The target was the Suppressor of fused domain protein from Fournierella.

Target sequence: MGFLDGLLGASKRDTLPSGVTVRHFRTAYKDRLLAHFDAAFPGRETLLWDDADTGIELAVMKPTEAEPFYVAYTIGMSAEPMNLDDMPKNRQYEWLRWAELVMYLPGDWPVDESRWPEHLNDPEDKPAAWPLRLLRLLAQVPRKGNTWLGAGHSIPNGAPPHPYAEGCPFTGAVLFLPGEKNGPKPLEAVKLGAARRLMLYIVVPVHPEEMRLKLDNGAEALEEKLRALPGGAGFVTDDRRPSVAKSEEA

Starting minibinder sequence: SYEERLREFLRYLRRLIRYLRRRGFIVEFFRDRYGRPVIRYFNGERWRTILAQVFRDDGRIVVIIDD

Predicted structure:
Amino acid sequence: MGFLDGLLGASKRDTLPSGVTVRHFRTAYKDRLLAHFDAAFPGRETLLWDDADTGIELAVMKPTEAEPFYVAYTIGMSAEPMNLDDMPKNRQYEWLRWAELVMYLPGDWPVDESRWPEHLNDPEDKPAAWPLRLLRLLAQVPRKGNTWLGAGHSIPNGAPPHPYAEGCPFTGAVLFLPGEKNGPKPLEAVKLGAARRLMLYIVVPVHPEEMRLKLDNGAEALEEKLRALPGGAGFVTDDRRPSVAKSEEA
Amino acid sequence: SYEERLREFLRYLRRLIRYLRRRGFIVEFFRDRYGRPVIRYFNGERWRTILAQVFRDDGRIVVIIDD
């Protein structure tokens, strides 16, 4: 009984149809990714570190006076294509297979740069480290789950969901395309060639009632409410951000 | 253990199905061709998918809610 199911289940193939030459979006595109972010957020110092265990490097761009927010992004999620089998075949566009994740933090996020990266790896420093740990975790989901992540996907923090840290109001995250309005500045996908691009998704931690709104009315409904906050604040990971779904709606 | 995590996960899925049904949504629950638990529900506008993934290396269960 289970033997045949096991054989058929092995059809989770990462290969493209026969005869298609696949250009791997390996970490060799790291320089293009770095240049893209430097152009979008000029004049910033970038902190980099490697993680041999995951293969997911993190880049964190320091705030400036004019743009007082951190920009964090992953390098290495796009080293392998994501598996789009869960989508209808007519929507399995090749450019959706390649992505990196982005997170904005407020300029007063409690980052101790003198202790970097120990600060992020310290299990006792969860209140400061949880956003970047989340970013690294989500970047591994397509590979470890043989699946994909894209705009409108939401990922509860566990099943059942839990706060990301003691005192944190958020119990899950939603991915959005950055575009013109979903963040403190416009941010476009990375152009890698005439027909190739690297998608960028903003990771937005959300309150339980915001996740419920997304379940009830869809990601677009939540997106519109987050956009209503001034200056792109709805897409900055700030544990003081009020819920746009409001507790009175519970 | 993995079995305890799986049992808690299945209880969570059943509560989620009950919630969606109380909202008046049409809800389908099945396993896909890979054996993964899938909830599809219709909220009056479109069908949405809740998919459970299990990480192969450590058995962690990750829920992805499609739109």
């Amino acid at each position: 009984m289970g033997f045949l199911d096991g054989l058929l289940g092995a059809s989770k193939r990462d290969t493209l149809p026969s005869g298609v030459t696949v250009r791997h979006f390996r970490t060799a595109y790291k320089d293009r990714l770095l240049a893209h972010f430097d152009a979008a957020f000029p004049g910033r110092e970038t902190l980099l570190w490697d993680d041999a265990d995951t293969g997911i490097e993190l880049a964190v761009m320091k705030p400036t006076e004019a743009e007082p927010f951190y920009v964090a992004y992953t390098i290495g999620m796009s080293a392998e294509p994501m598996n789009l089998d869960d989508m209808p075949k007519n929507r399995q566009y090749e450019w959706l297979r390649w992505a990196e994740l982005v997170m904005y933090l407020p300029g007063d996020w409690p980052v101790d740069e003198s202790r970097w990266p120990e600060h992020l790896n310290d299990p006792e420093d969860k209140p400061a480290a949880w956003p970047l740990r989340l970013l690294r975790l989500l970047a591994q989901v397509p590979r470890k789950g043989n699946t994909w992540l894209g705009a409108g996907h939401s990922i509860p923090n566990g099943a059942p969901p839990h706060p990301y840290a003691e005192g944190c109001p958020f119990t899950g995250a939603v991915l959005f395309l950055p575009g013109e309005k979903n963040g403190p500045k416009p941010l476009e996908a990375v152009k890698l060639g005439a027909a190739r691009r690297l998608m960028l998704y903003i990771v937005v931690p959300v309150h339980p009632e915001e996740m419920r709104l997304k379940l009830d009315n869809g990601a677009e409904a939540l997106e519109e409410k987050l956009r209503a906050l001034p200056g792109g604040a709805g897409f900055v990971t700030d544990d003081r951000r009020p819920s746009v779904a409001k507790s009175e709606e519970a | 253990s993995y079995e305890e995590r799986l049992r808690e996960f299945l209880r969570y899925l059943r509560r989620l199905i009950r919630y969606l049904r109380r909202r008046g949504f049409i809800v389908e629950f099945f396993r896909d061709r890979y054996g993964r638990p899938v909830i599809r529900y219709f909220n009056g506008e479109r069908w949405r998918t809740i998919l459970a993934q299990v990480f192969r290396d450590d058995g962690r269960i990750v829920v992805i809610i499609d739109d």

All structures and binding outcomes here were predicted from modeled complexes, not measured.

The first variant swapped Y to R at position 34, in a binder loop, and the predicted consequence for complex formation was a gain. Y34 had hydrogen-bonded to the target's D85, whereas R34 bonded to the target backbone at G145 and N146. Arginine's long reach and multiple donors suit backbone oxygens, which may have outweighed the loss of binder R33's salt bridge to D85. This variant became the current lead.

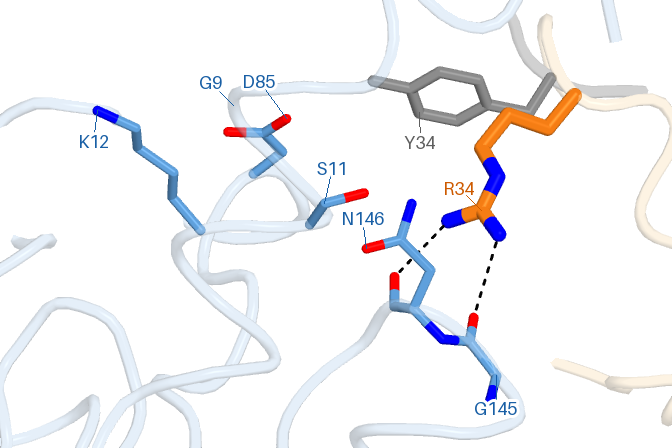
Y to R at position 34, with the old side chain gray, the new one orange, and target residues including D85, G145 and N146 blue. In every panel, a dashed line is a polar contact in that particular model; the description keeps to bonds found in a majority of the models.

Next came F to K at loop position 25 and R to T at position 48, in the third strand. The bottom line was poorer predicted binding, so neither was kept. K25 traded packing against the target's D216 for a hydrogen bond to its backbone, and T48 gave up a faint contact with target N217 and G218. Binder residues R34, N43 and Q53 each lost a hydrogen bond too, though neither swap could be blamed alone.

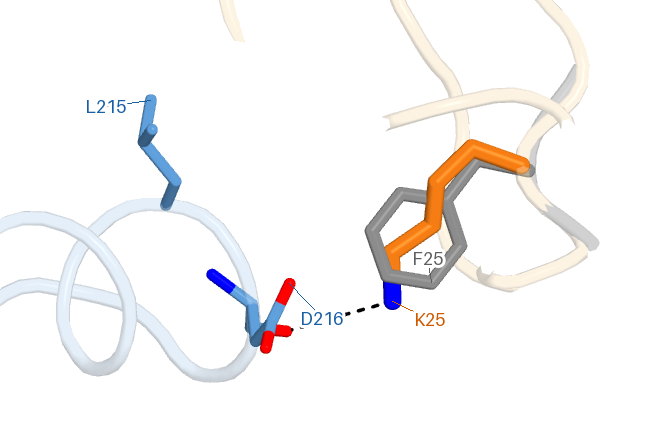
F to K at position 25, beside target L215 and D216.

As far as modeled binding went, R to Y at position 15 with R to N at position 23, both in the first helix, was highly detrimental. R15 had only grazed the target's P160, but R23 had formed a salt bridge with target D216. Neither replacement kept a stable contact. Losing the charge pair to a short, neutral asparagine seemed the likelier cause, and both swaps were dropped.

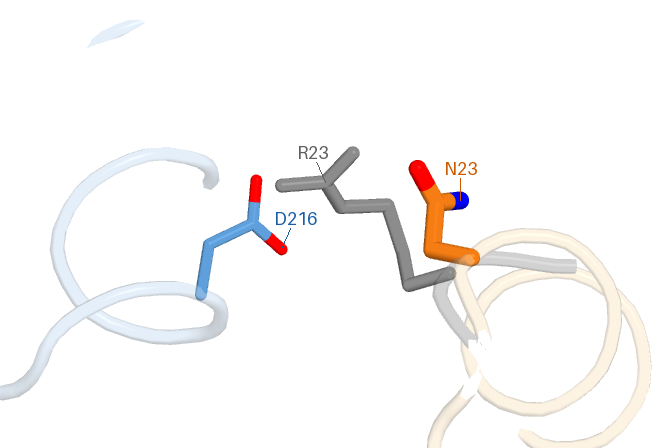
R to N at position 23, with target D216.

With F to R at position 25 and F to Q at position 55, the binder was predicted to hold the target more firmly. R25 hydrogen-bonded to the backbone of target D216. In the third strand, F55 had rested against target V141, K144 and G145; Q55 kept only K144, but its neighbor R56 gained packing and a backbone-to-backbone hydrogen bond there. That pairing may have offset the hydrogen bonds lost by binder N43 and Q53. Both swaps went into the current lead.

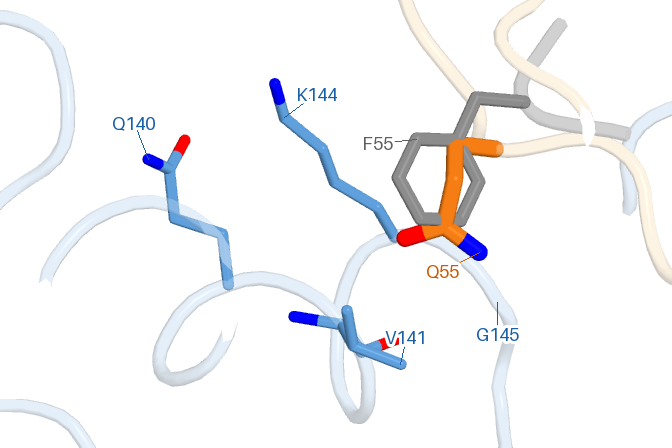
F to Q at position 55, near target Q140, V141, K144 and G145.

Swapping P to D at position 37, in the second strand, placed the binder about level with the current lead in predicted binding. Neither residue engaged the target consistently. Binder D32 was no longer close to the like-charged target D86, while binder Q53 stopped resting against target T147, small changes that may have canceled out. The swap was not kept.

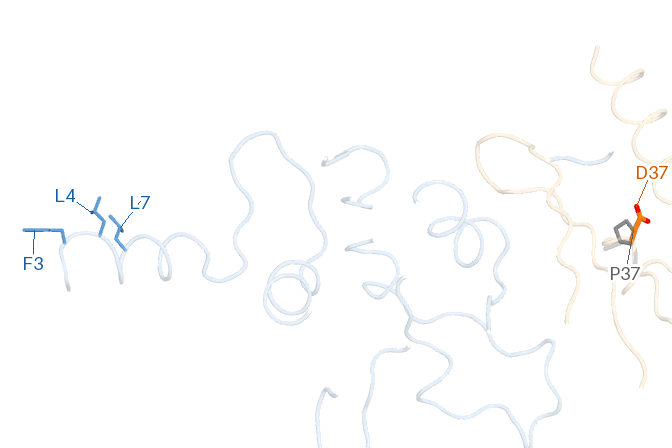
P to D at position 37, with target F3, L4 and L7.

For L to V at position 6, in the first helix, plus G to T at position 35, in the second strand, the computed result was a large loss in binding. The variant could not be placed reliably on the target and was set aside. Neither original residue had a lasting target contact, so the contacts offered no explanation, though an effect on the binder's own fold was possible.

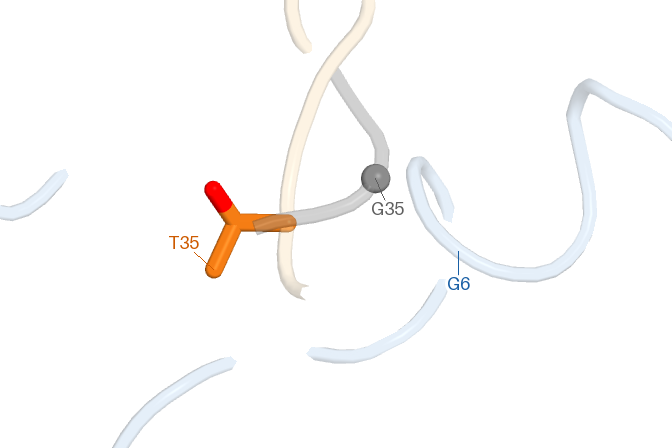
G to T at position 35, overlaid on the current lead's pose near target G6.

The verdict on P to V at position 37 and A to F at position 52, in the third strand, was essentially unchanged predicted binding. V37 found no regular partner, and the new F52 ring only brushed the target's A159. The added hydrophobic bulk apparently met too little of the target to matter, and the current lead stayed as it was.

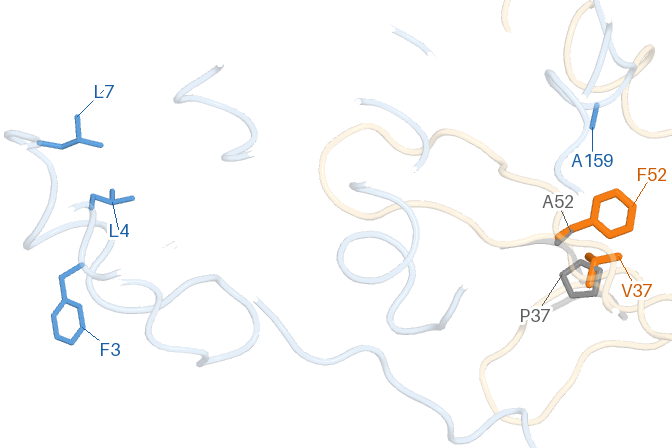
P to V at position 37 and A to F at position 52, with target F3, L4, L7 and A159.

Where predicted binding was concerned, Y to M at position 12 with A to L at position 52 was very harmful. Y12, in the first helix, had lain against the target loop of A159, P160 and P161, while A52 had no consistent contact. No dependable binding arrangement emerged. Aromatic rings stack well on prolines, so flexible methionine may have been a poor substitute, but L52 could also have contributed. Neither swap was retained.

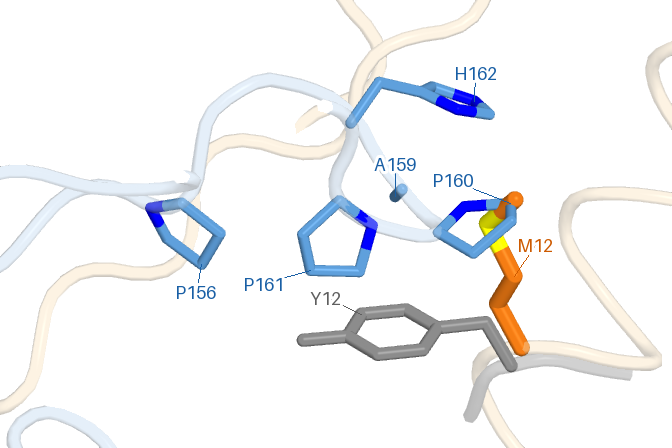
Y to M at position 12, overlaid on the current lead's pose beside target P156, A159, P160, P161 and H162.

With V to L at position 54, in the third strand, and I to S at position 65, in the fourth, the modeled grip on the target was far weaker. V54 had merely skimmed target K144, but I65 had packed against target P156 and L215 while its backbone hydrogen-bonded to S154 and K214. L54 made no lasting contact, S65 only grazed target H153, and the binder shifted on the target. Small, polar serine probably could not fill the hydrophobic space that isoleucine had occupied. The pair was discarded.

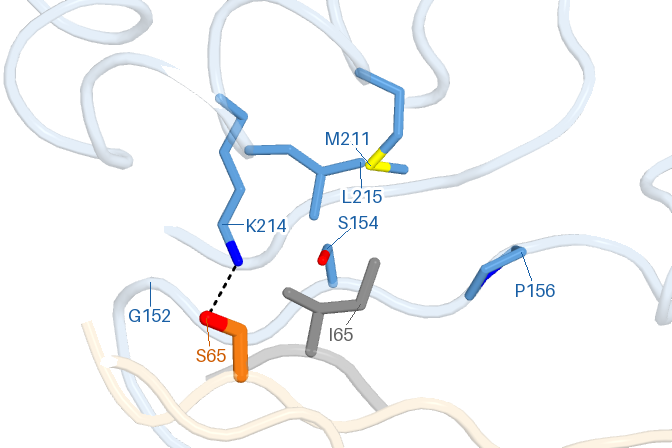
I to S at position 65, among target residues including S154, P156, K214 and L215.

The predictions placed A to G at position 52 with Q to F at position 53 far below the current lead, which stayed in place. Q53 had rested against target G145 and T147, and the variant gave no trustworthy complex to compare. Glycine may have loosened the third strand, or a phenyl ring may have fitted that polar patch poorly.

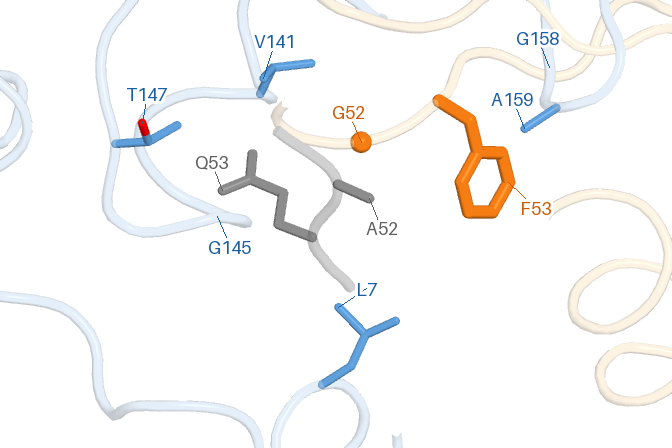
Q to F at position 53 and A to G at position 52, overlaid on the current lead's pose with target residues including V141, G145, T147 and A159.

Another variant combined R to N at position 23 with R to W at position 48, and the predicted consequence for complex formation was a large loss. No convincing bound arrangement was found, and neither swap was kept. Asparagine again removed the charge that had paired with target D216, while bulky tryptophan replaced an arginine at the fringe of target N217 and G218. Both variants carrying N23 fared badly, which pointed toward the salt bridge, although that swap was never tested alone.

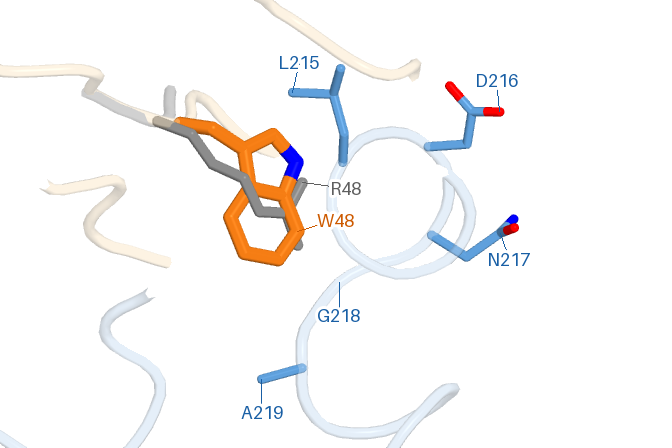
R to W at position 48, with the target stretch from L215 to A219.

The bottom line on G to H at position 35 was much poorer predicted binding, so the glycine stayed. Neither residue held a target contact, yet the binder's far end rearranged: I65 lost its packing against target L215 and D66 its backbone hydrogen bond to target K214, while D67 gained a salt bridge to K214. Glycine allows backbone angles that other residues resist, so strain in the binder could account for both this result and the one involving T35.

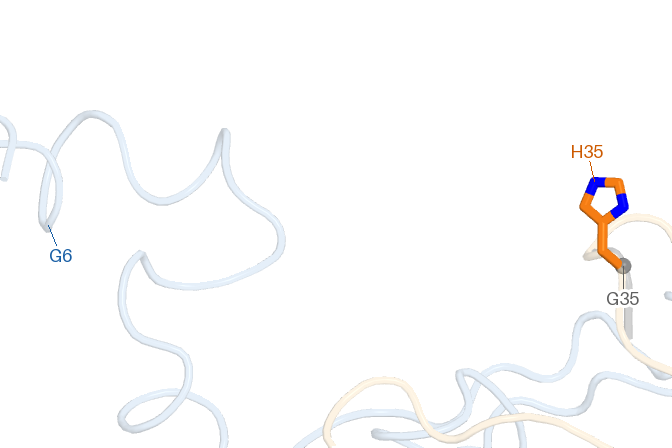
G to H at position 35, with target G6.

As for computed binding, R to N at position 48 with L to H at position 51, both in the third strand, was strongly detrimental. The original contacts were marginal, R48 with target N217 and G218, and L51 with target D86 and T147. They did little to explain why this variant had no reliable placement on the target. It was not carried forward.

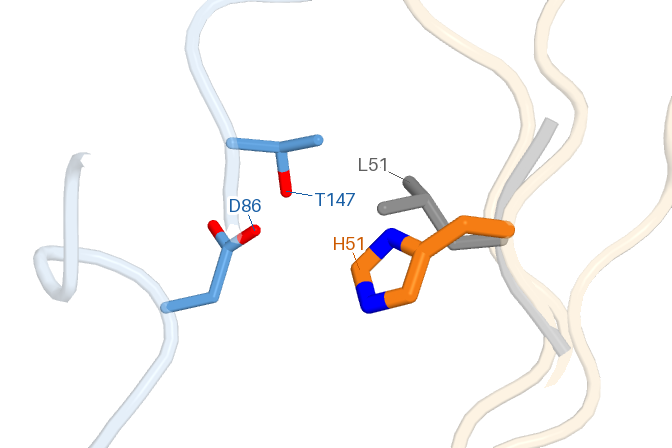
L to H at position 51, overlaid on the current lead's pose near target D86 and T147.

With Y to V at position 12 alone, the binder was expected to hold the target far less firmly, and the swap was rejected. The modeled complex became too uncertain to read. Short, branched valine probably could not cover target A159, P160 and P161 as the tyrosine ring had, and this time there was no second swap to share the blame.

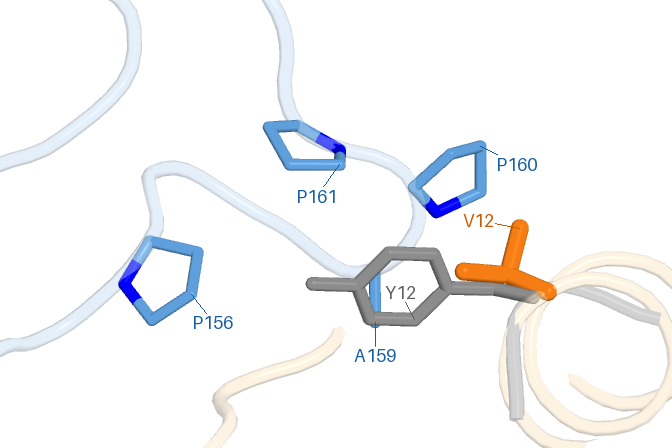
Y to V at position 12, overlaid on the current lead's pose beside target P156, A159, P160 and P161.

Swapping Y to W at position 12 and R to F at position 25 placed the binder above the current lead in predicted binding. W12 lay against the same target residues, A159, P160 and P161, with a broader ring system. F25, the starting residue, exchanged arginine's hydrogen bond for packing against target D216, and binder N43 regained its bond to that residue's backbone. Either swap or both could have supplied the gain, and both were kept.

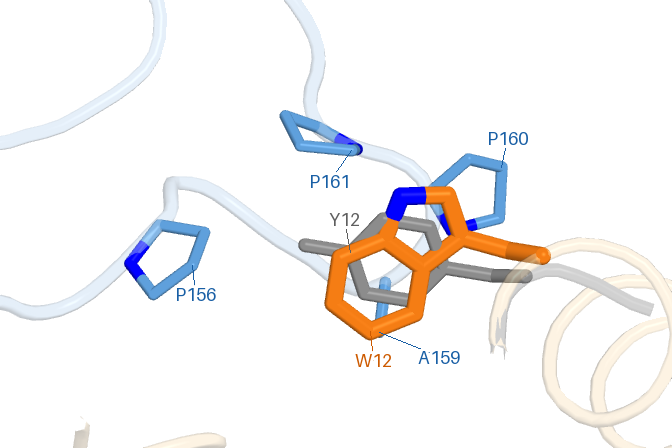
Y to W at position 12, beside target P156, A159, P160 and P161.

That variant was the best overall, with predicted binding far better than the starting design's. It differed from the start by Y to W at position 12, Y to R at position 34 and F to Q at position 55.

Final minibinder sequence: SYEERLREFLRWLRRLIRYLRRRGFIVEFFRDRRGRPVIRYFNGERWRTILAQVQRDDGRIVVIIDD

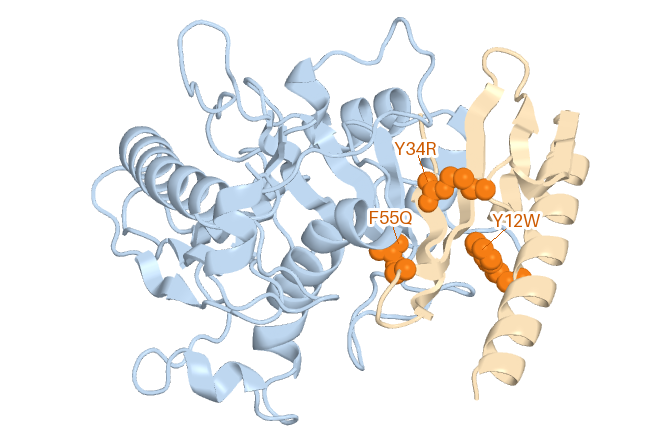
The whole final complex, with the target pale blue, the binder pale orange, and the side chains that differ from the start shown as orange spheres.

For this target, the predictions favored a large aromatic side chain at binder position 12, lying on the proline-rich target loop. They also favored a hydrophobic residue such as isoleucine at position 65, set against target P156 and L215 with its backbone paired to S154. Around target D216, the preferred arrangement was a positive charge at position 23 and phenylalanine at position 25, supported by hydrogen bonds from binder Y19 and N43. Along target K144 to N146, they favored bonds to the backbone, made by arginine at position 34 and by R56 next to a glutamine at position 55.

Position 37 tolerated both replacements tried, without benefit. The predictions argued most directly against a small side chain at position 12 and against replacing the glycine at position 35, even though it made no lasting target contact. On the less certain evidence of paired swaps, they also disfavored neutralizing position 23, putting a small polar residue at position 65, and several changes along the third strand at positions 48 and 51 to 53.